# Fitting a minibinder to a Persicobacter hydrolase

The starting design was a 64-residue minibinder that met its target, a haloacid dehalogenase-like hydrolase from Persicobacter, with one strand and two helices. All structures and binding outcomes here were computed, and none was tested experimentally.

Target sequence: MDSTTLVIFDLDNILPPSKYMQHFIPFAFGHKPSWSQDLFFLWKKKLYDFRLISENAYQRSLIKKYFKGINLFVLEEQCKRFFLKKSNLLFPENIRNKIKFHQLLDHQIIFISSLPKNLLYFWCREQSGLILANELEEKNELLTGNLKYNSLDDTLQMHWIKQKITPEYYSEVIVYSDKKENSKEWITYRRP

Starting binder: MTRIRYISDNPEDQAIFALEELERRSKDKEQTIELIKIAMSFAKDDPEIAERFEKRLEEVEAEA

The two are predicted to dock like this:
Amino acid sequence: MDSTTLVIFDLDNILPPSKYMQHFIPFAFGHKPSWSQDLFFLWKKKLYDFRLISENAYQRSLIKKYFKGINLFVLEEQCKRFFLKKSNLLFPENIRNKIKFHQLLDHQIIFISSLPKNLLYFWCREQSGLILANELEEKNELLTGNLKYNSLDDTLQMHWIKQKITPEYYSEVIVYSDKKENSKEWITYRRP
Amino acid sequence: MTRIRYISDNPEDQAIFALEELERRSKDKEQTIELIKIAMSFAKDDPEIAERFEKRLEEVEAEA
């Protein structure tokens, strides 16, 4: 009988969303003349570093400030340029080797993240992996500055993403996590 | 019943997992050698684990 294995890479454990955004925002917007005077970026980073706002609140504040009103295709071009320039930021050699190990074993690979998938698309496409992530809200090809999954509770946001996975379809599910999680916790969220 | 395994970012745990997967797996000698070489990078700074991978590689290379 066939044995099917799913491998889940939690990208937030590989590179925290805050760290990704701290690289992406200066890359995409740092060429503008007003950037040298941008106290918002510095102030929000200080709030986050002193734990006065959560990871989710920090990410959402950056998206609202910098993405609001941006044309979707312009942002996606910036994501492509960022990927080409910073290809080892999310997937350094050791991570690429782990992905390759599972590809050679014919495991199905899914990437999960709390970041909007627009930021991650080229990274995951390079590795031929499915991405389950947040999404940017848009109206008439302009970004609103909001995320589609708009919860202030970090655990609820990842819960909604993980609900799109049906582990019962696989004989084994392997999850790369920097914290041990009880397998019953996953099953509990999947029960109707 | 689906078995769910969580693997920490601890390099030793990841390397031990890779050794276990290599024991369960593919009969293709060339593919197995490539898998071993990739897995050796998981815990490159642990000499005991490095020795286990080197022994496994020698075993596979010696197979008829």

The binder's strand paired with the target's strand around V173 and V175 through backbone hydrogen bonds. Its helices lay against the target helix running through N97, K98, F101, L104 and L105. Each round changed the current lead, the best design up to that point.

## Round 1: I7M and K27V

Binder I7, just past the strand, rested on target I174 and Y176 and made backbone hydrogen bonds to V175 and S177. Binder K27, in a loop, had no lasting target contact.

The predicted binding outcome for I7M with K27V was a gain over the starting design, and both were carried forward. M7 kept the packing and the V175 bond but lost the S177 bond, while V27 made no steady contact. Flexible methionine may suit this greasy patch, though the contacts do not explain the gain.

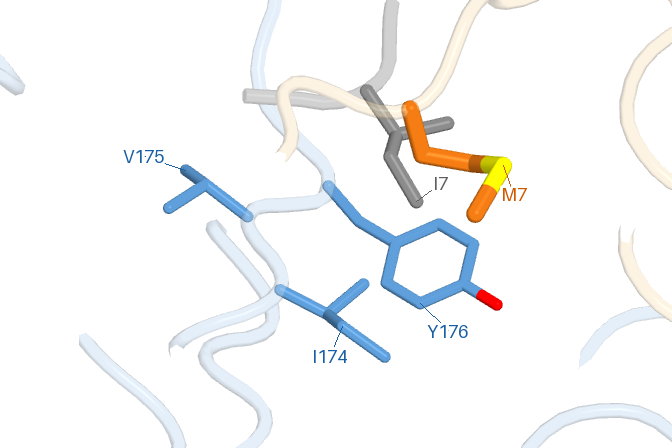
I7M beside target I174, V175 and Y176, with the old side chain gray, the new one orange and target residues blue. Dashes in these pictures mark polar contacts in a single prediction; the text counts only contacts that most of the models share.

## Round 2: I4V and Y6E

Both replacements fell in the binder's strand, where I4 touched target I187 and Y6 lay against V175 and K180.

The modelled interface was likely about as good as the current lead's, so the lead stayed. V4 still reached I187. E6 left V175, kept K180 and hydrogen-bonded to target S183, perhaps trading nonpolar contact for polar contact.

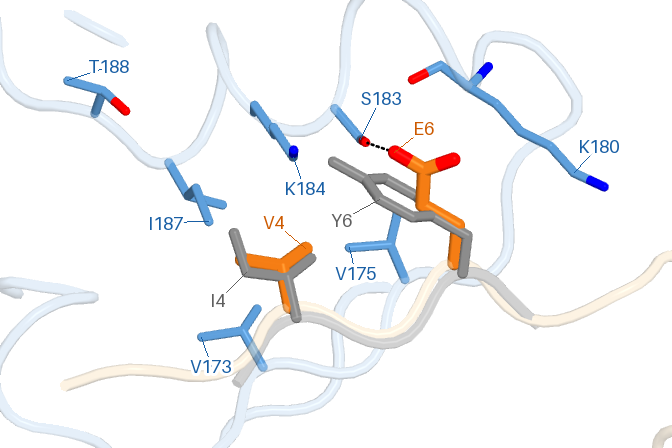
Y6E and I4V with target V175, K180, S183 and I187.

## Round 3: T2S and L35V

Binder T2 hydrogen-bonded to the target backbone at E168 and Y170 and touched E172 and V173. L35, in the binder's second helix, sat against target F101, L104 and L105.

The variant lost predicted affinity and was dropped. S2 held only a backbone bond to target P167, and V35 no longer reached L105. Threonine's missing methyl group or valine's poor fit in helices could be responsible.

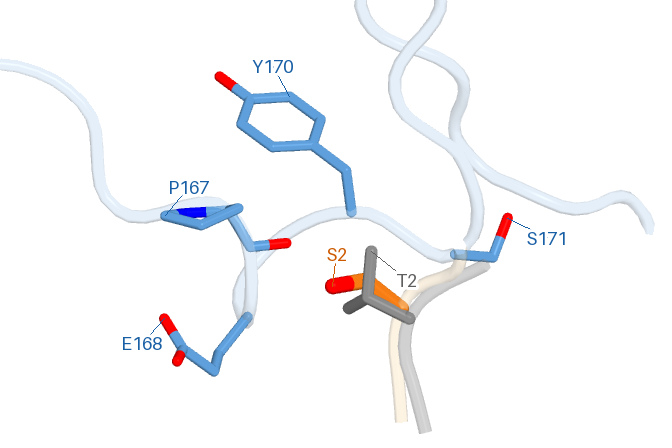
T2S near target P167, E168 and Y170, with the old binder laid onto the new pose.

## Round 4: Q14D and L35R

Q14, in the binder's first helix, packed and hydrogen-bonded against target K98. L35 faced the nonpolar cluster of target F101, L104 and L105.

Against the current lead, the pair was predicted to make a much poorer binder. No reliable binding pose emerged. Arginine would bring a charge into that cluster, and aspartate might be too short to replace glutamine's bond.

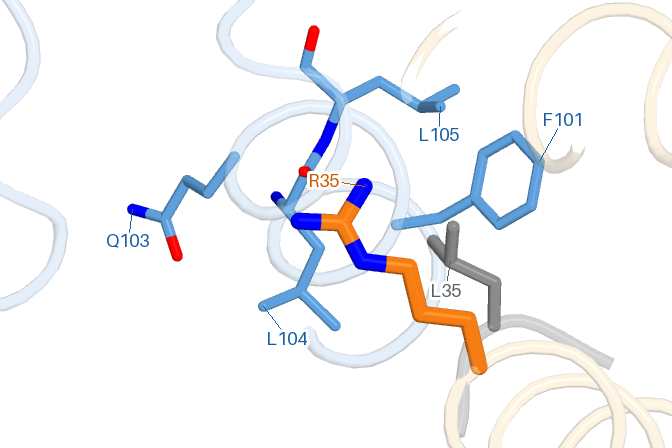
L35R near target F101, L104 and L105, with the variant laid onto the earlier design's pose.

## Round 5: Q14M and A39V

Binder Q14, the partner of target K98, changed alongside A39, whose methyl group met target F101 from the second helix.

This binder was expected to bind far less avidly than the current lead, and it could not be placed with confidence. Methionine cannot reproduce glutamine's hydrogen bonding, and branched valine may crowd the F101 ring.

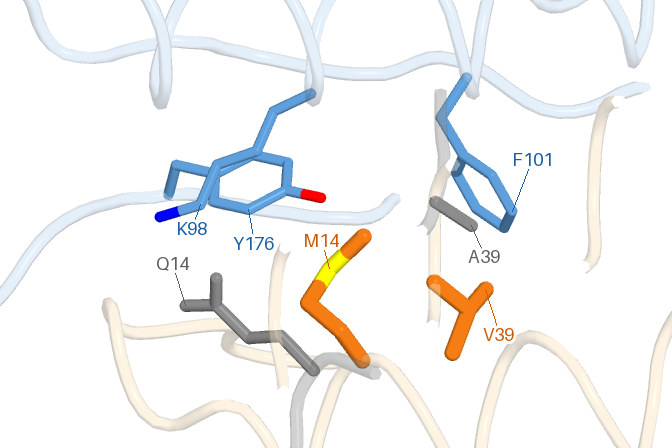
Q14M and A39V with target K98, F101 and Y176.

## Round 6: D9E and F42D

Binder D9, in a loop, only grazed target N13 and D178. F42, in the second helix, covered target N97, K98 and F101.

The computed outcome was a large loss against the current lead. E9 pressed against the like-charged target D178, while D42 lost F101 and merely brushed N94, N97 and K98. Charge repulsion and lost aromatic packing probably both hurt.

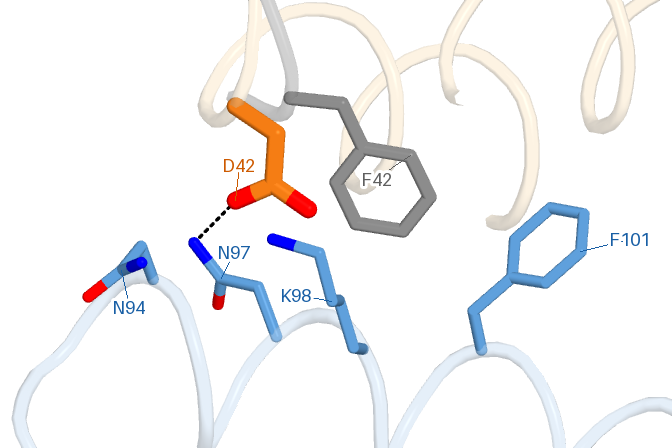
F42D with target N94, N97, K98 and F101.

## Round 7: Y6S and D9T

Binder Y6 had rested on target V175 and K180, with D9 at the fringe near target D178.

The predicted interface was likely worse than the current lead's. S6 touched only target E181, and T9 settled against D178. Serine may have hurt by giving up both of tyrosine's partners, whereas glutamate in round 2 had kept K180.

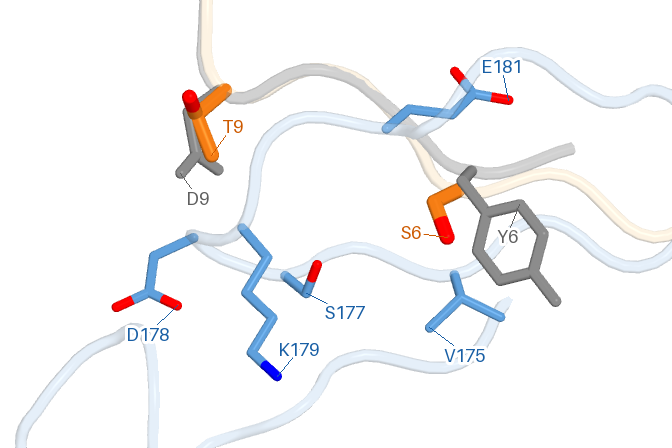
Y6S and D9T near target V175, D178 and E181, with the old binder laid onto the new pose.

## Round 8: L35V and A39V

Binder L35 and A39, one helical turn apart, both touched target F101, with L35 also reaching L104 and L105.

The variant lost much of its predicted affinity and had no dependable pose. L35V had still docked in round 3, whereas neither variant carrying A39V did. That suggests little spare room at position 39, although A39V was never tried alone.

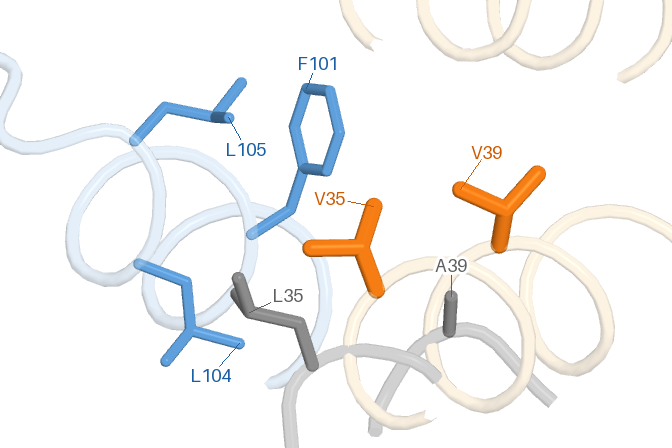
L35V and A39V with target F101, L104 and L105.

## Round 9: Q31K and F42W

In the binder's second helix, Q31 hydrogen-bonded to the backbone of target L104, and F42 lay over N97, K98 and F101.

Together the replacements were predicted to make a better binder, which became the current lead. K31 packed against L104, and W42 kept K98 and F101, although binder S41 lost its bond to target N97. Tryptophan's broad ring and lysine's long carbon chain may both suit these nonpolar surfaces.

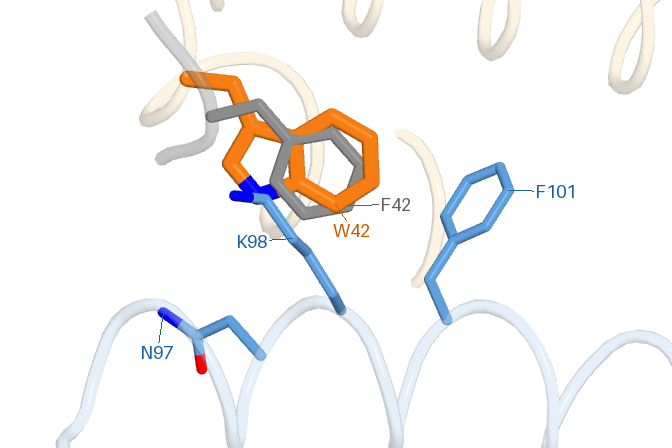
F42W with target N97, K98 and F101.

## Round 10: I4K and I38R

Binder I4 touched target I187 from the strand, and I38 lay against target N97 and K100 from the second helix.

The variant was expected to bind far less avidly than the current lead. K4 lost I187 and scarcely met target V173. R38 hydrogen-bonded to N97 but remained against the positive K100. Both new charges plausibly suited their surroundings less well than isoleucine had.

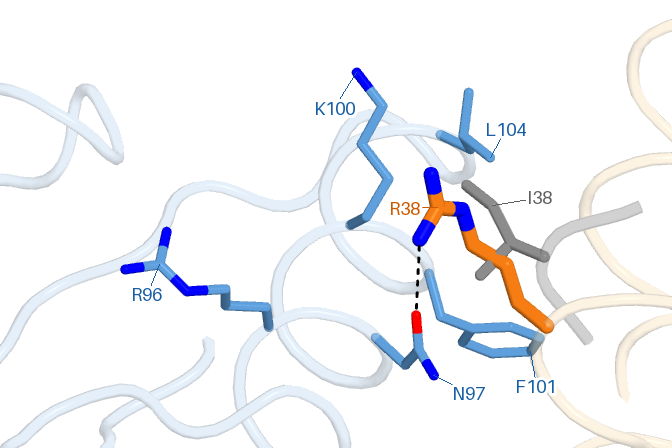
I38R with target R96, N97, K100 and F101.

## Round 11: A18L and W42Y

A18, in the binder's first helix, touched target F101, while W42 covered both K98 and F101.

The predicted outcome was a heavy loss against the current lead. L18 still met F101, but binder A39 and Y42 did not, and Y42 instead bonded to the backbone of K98. Leucine's bulk may have pushed its neighbors off the ring, or tyrosine's hydroxyl may have favored another position.

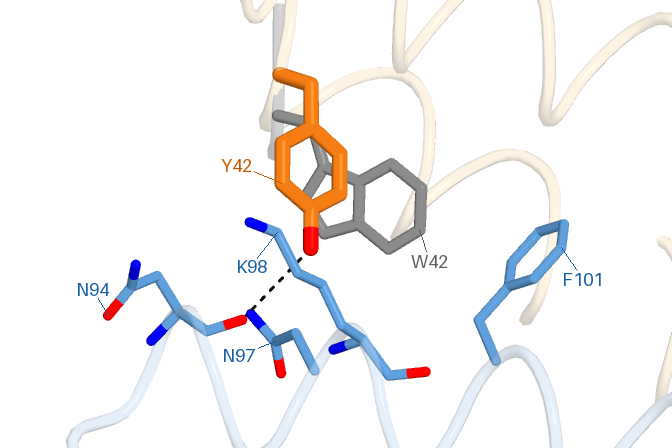
W42Y with target N97, K98 and F101.

## Round 12: R3L and I38V

Binder R3 paired through its backbone with target S171 and V173, and I38 rested on target N97 and K100.

The modelled interface was likely poorer than the current lead's. L3 kept the pairing and touched target E172. V38 added target F101, while binder M7 lost target I174. Removing a positive charge beside the acidic E172 may have hurt, but the contacts give no clear answer.

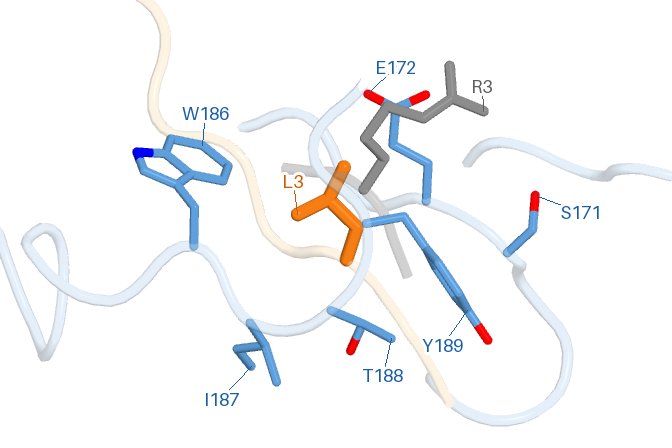
R3L with target S171, E172 and W186.

## Round 13: L35D and W42Q

Binder L35 and W42 flanked target F101, with L35 extending to L104 and L105, and W42 to K98.

The variant suffered a steep drop in predicted affinity, with no trustworthy pose. Burying aspartate among nonpolar groups is costly, and glutamine offers no aromatic face, so the pair probably undermined both sides of this patch.

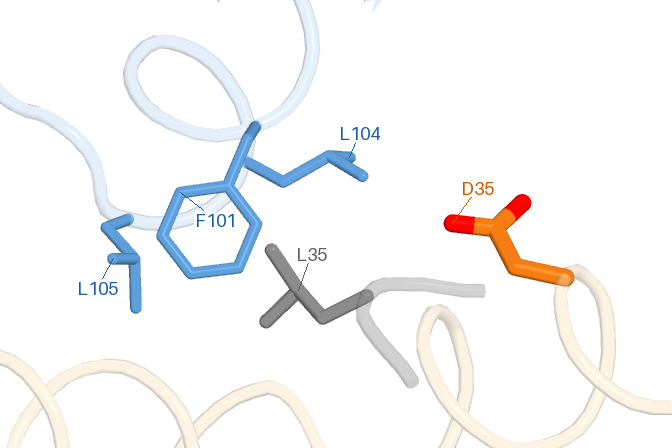
L35D near target F101, L104 and L105, with the variant laid onto the earlier design's pose.

## Round 14: Y6D and I38F

Binder Y6 packed against target V175 and K180, and I38 against target N97 and K100.

Relative to the current lead, these replacements were predicted to leave a far poorer binder. D6 hydrogen-bonded to target S183, as E6 had, but lost K180 as well as V175. F38 added target L104. Aspartate's short reach or phenylalanine's bulk could explain the loss.

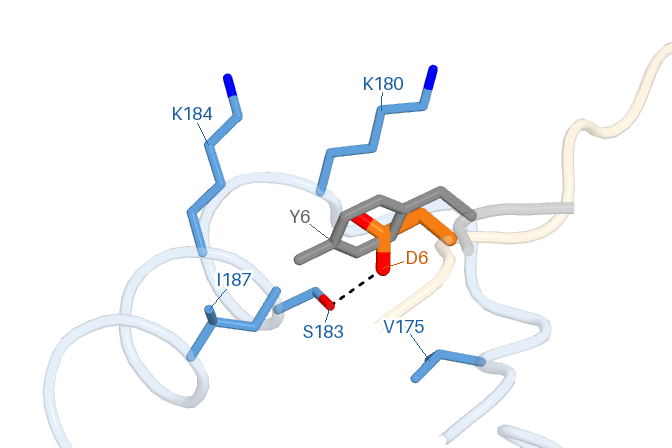
Y6D with target V175, K180 and S183.

## Round 15: E21L and L35A

E21, in the binder's first helix, touched target L105 and sat near the like-charged E172. L35 contacted target F101, L104 and L105.

This binder was expected to bind more avidly than the current lead, and both replacements were kept. L21 packed against F101, and A35 retained F101 and L104. Binder T2 also gained backbone pairing with target Y189. Relief of charge repulsion probably helped, and helix-friendly alanine may have made room for the new leucine.

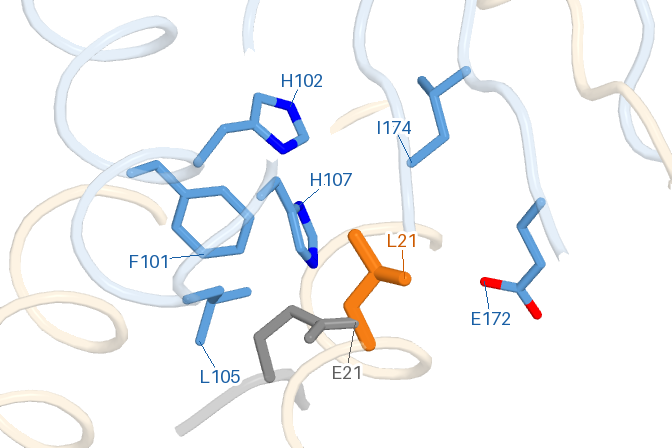
E21L with target F101, L105 and E172.

## What this target wants from a binder

The best design came from round 15 and carried I7M, E21L, K27V, Q31K, L35A and F42W. Its interface was confidently modelled, and its predicted binding was far better than the starting design's.

Final binder: MTRIRYMSDNPEDQAIFALELLERRSVDKEKTIEAIKIAMSWAKDDPEIAERFEKRLEEVEAEA

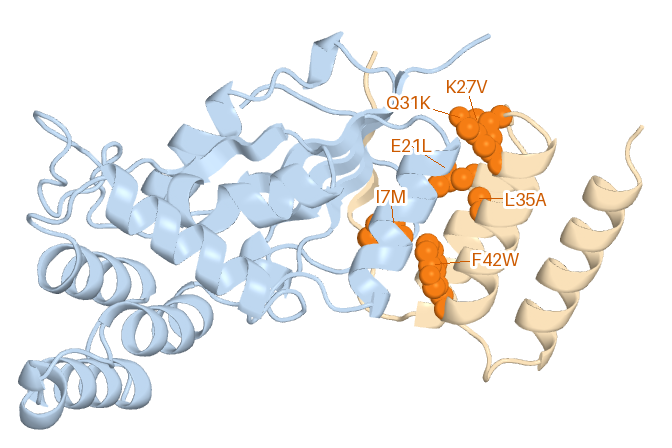
The final complex, with the target pale blue, the binder pale orange and side chains changed from the start as orange spheres.

The predictions favor a nonpolar enclosure for target F101: small alanines at binder positions 18, 35 and 39, leucines at 21 and 22, and tryptophan at 42. Around it, they favor Q14 bonding to target K98 and I38 against target N97 and K100. In the final model, binder V27 and K31 also reached target D106, the lysine through a salt bridge.

They also favor a strand paired with target S171, V173 and V175. Alongside the pairing, binder T2 bonded to the target backbone, R3 formed a salt bridge with target E172, and I4, Y6 and M7 supplied packing.

The predictions argue against charges at binder positions 4, 35, 38 and 42, extra bulk at 18 or 39, short polar residues at 6, and acids close to target E172 or D178. Every replacement came in a pair, so these single-position preferences remain inferences.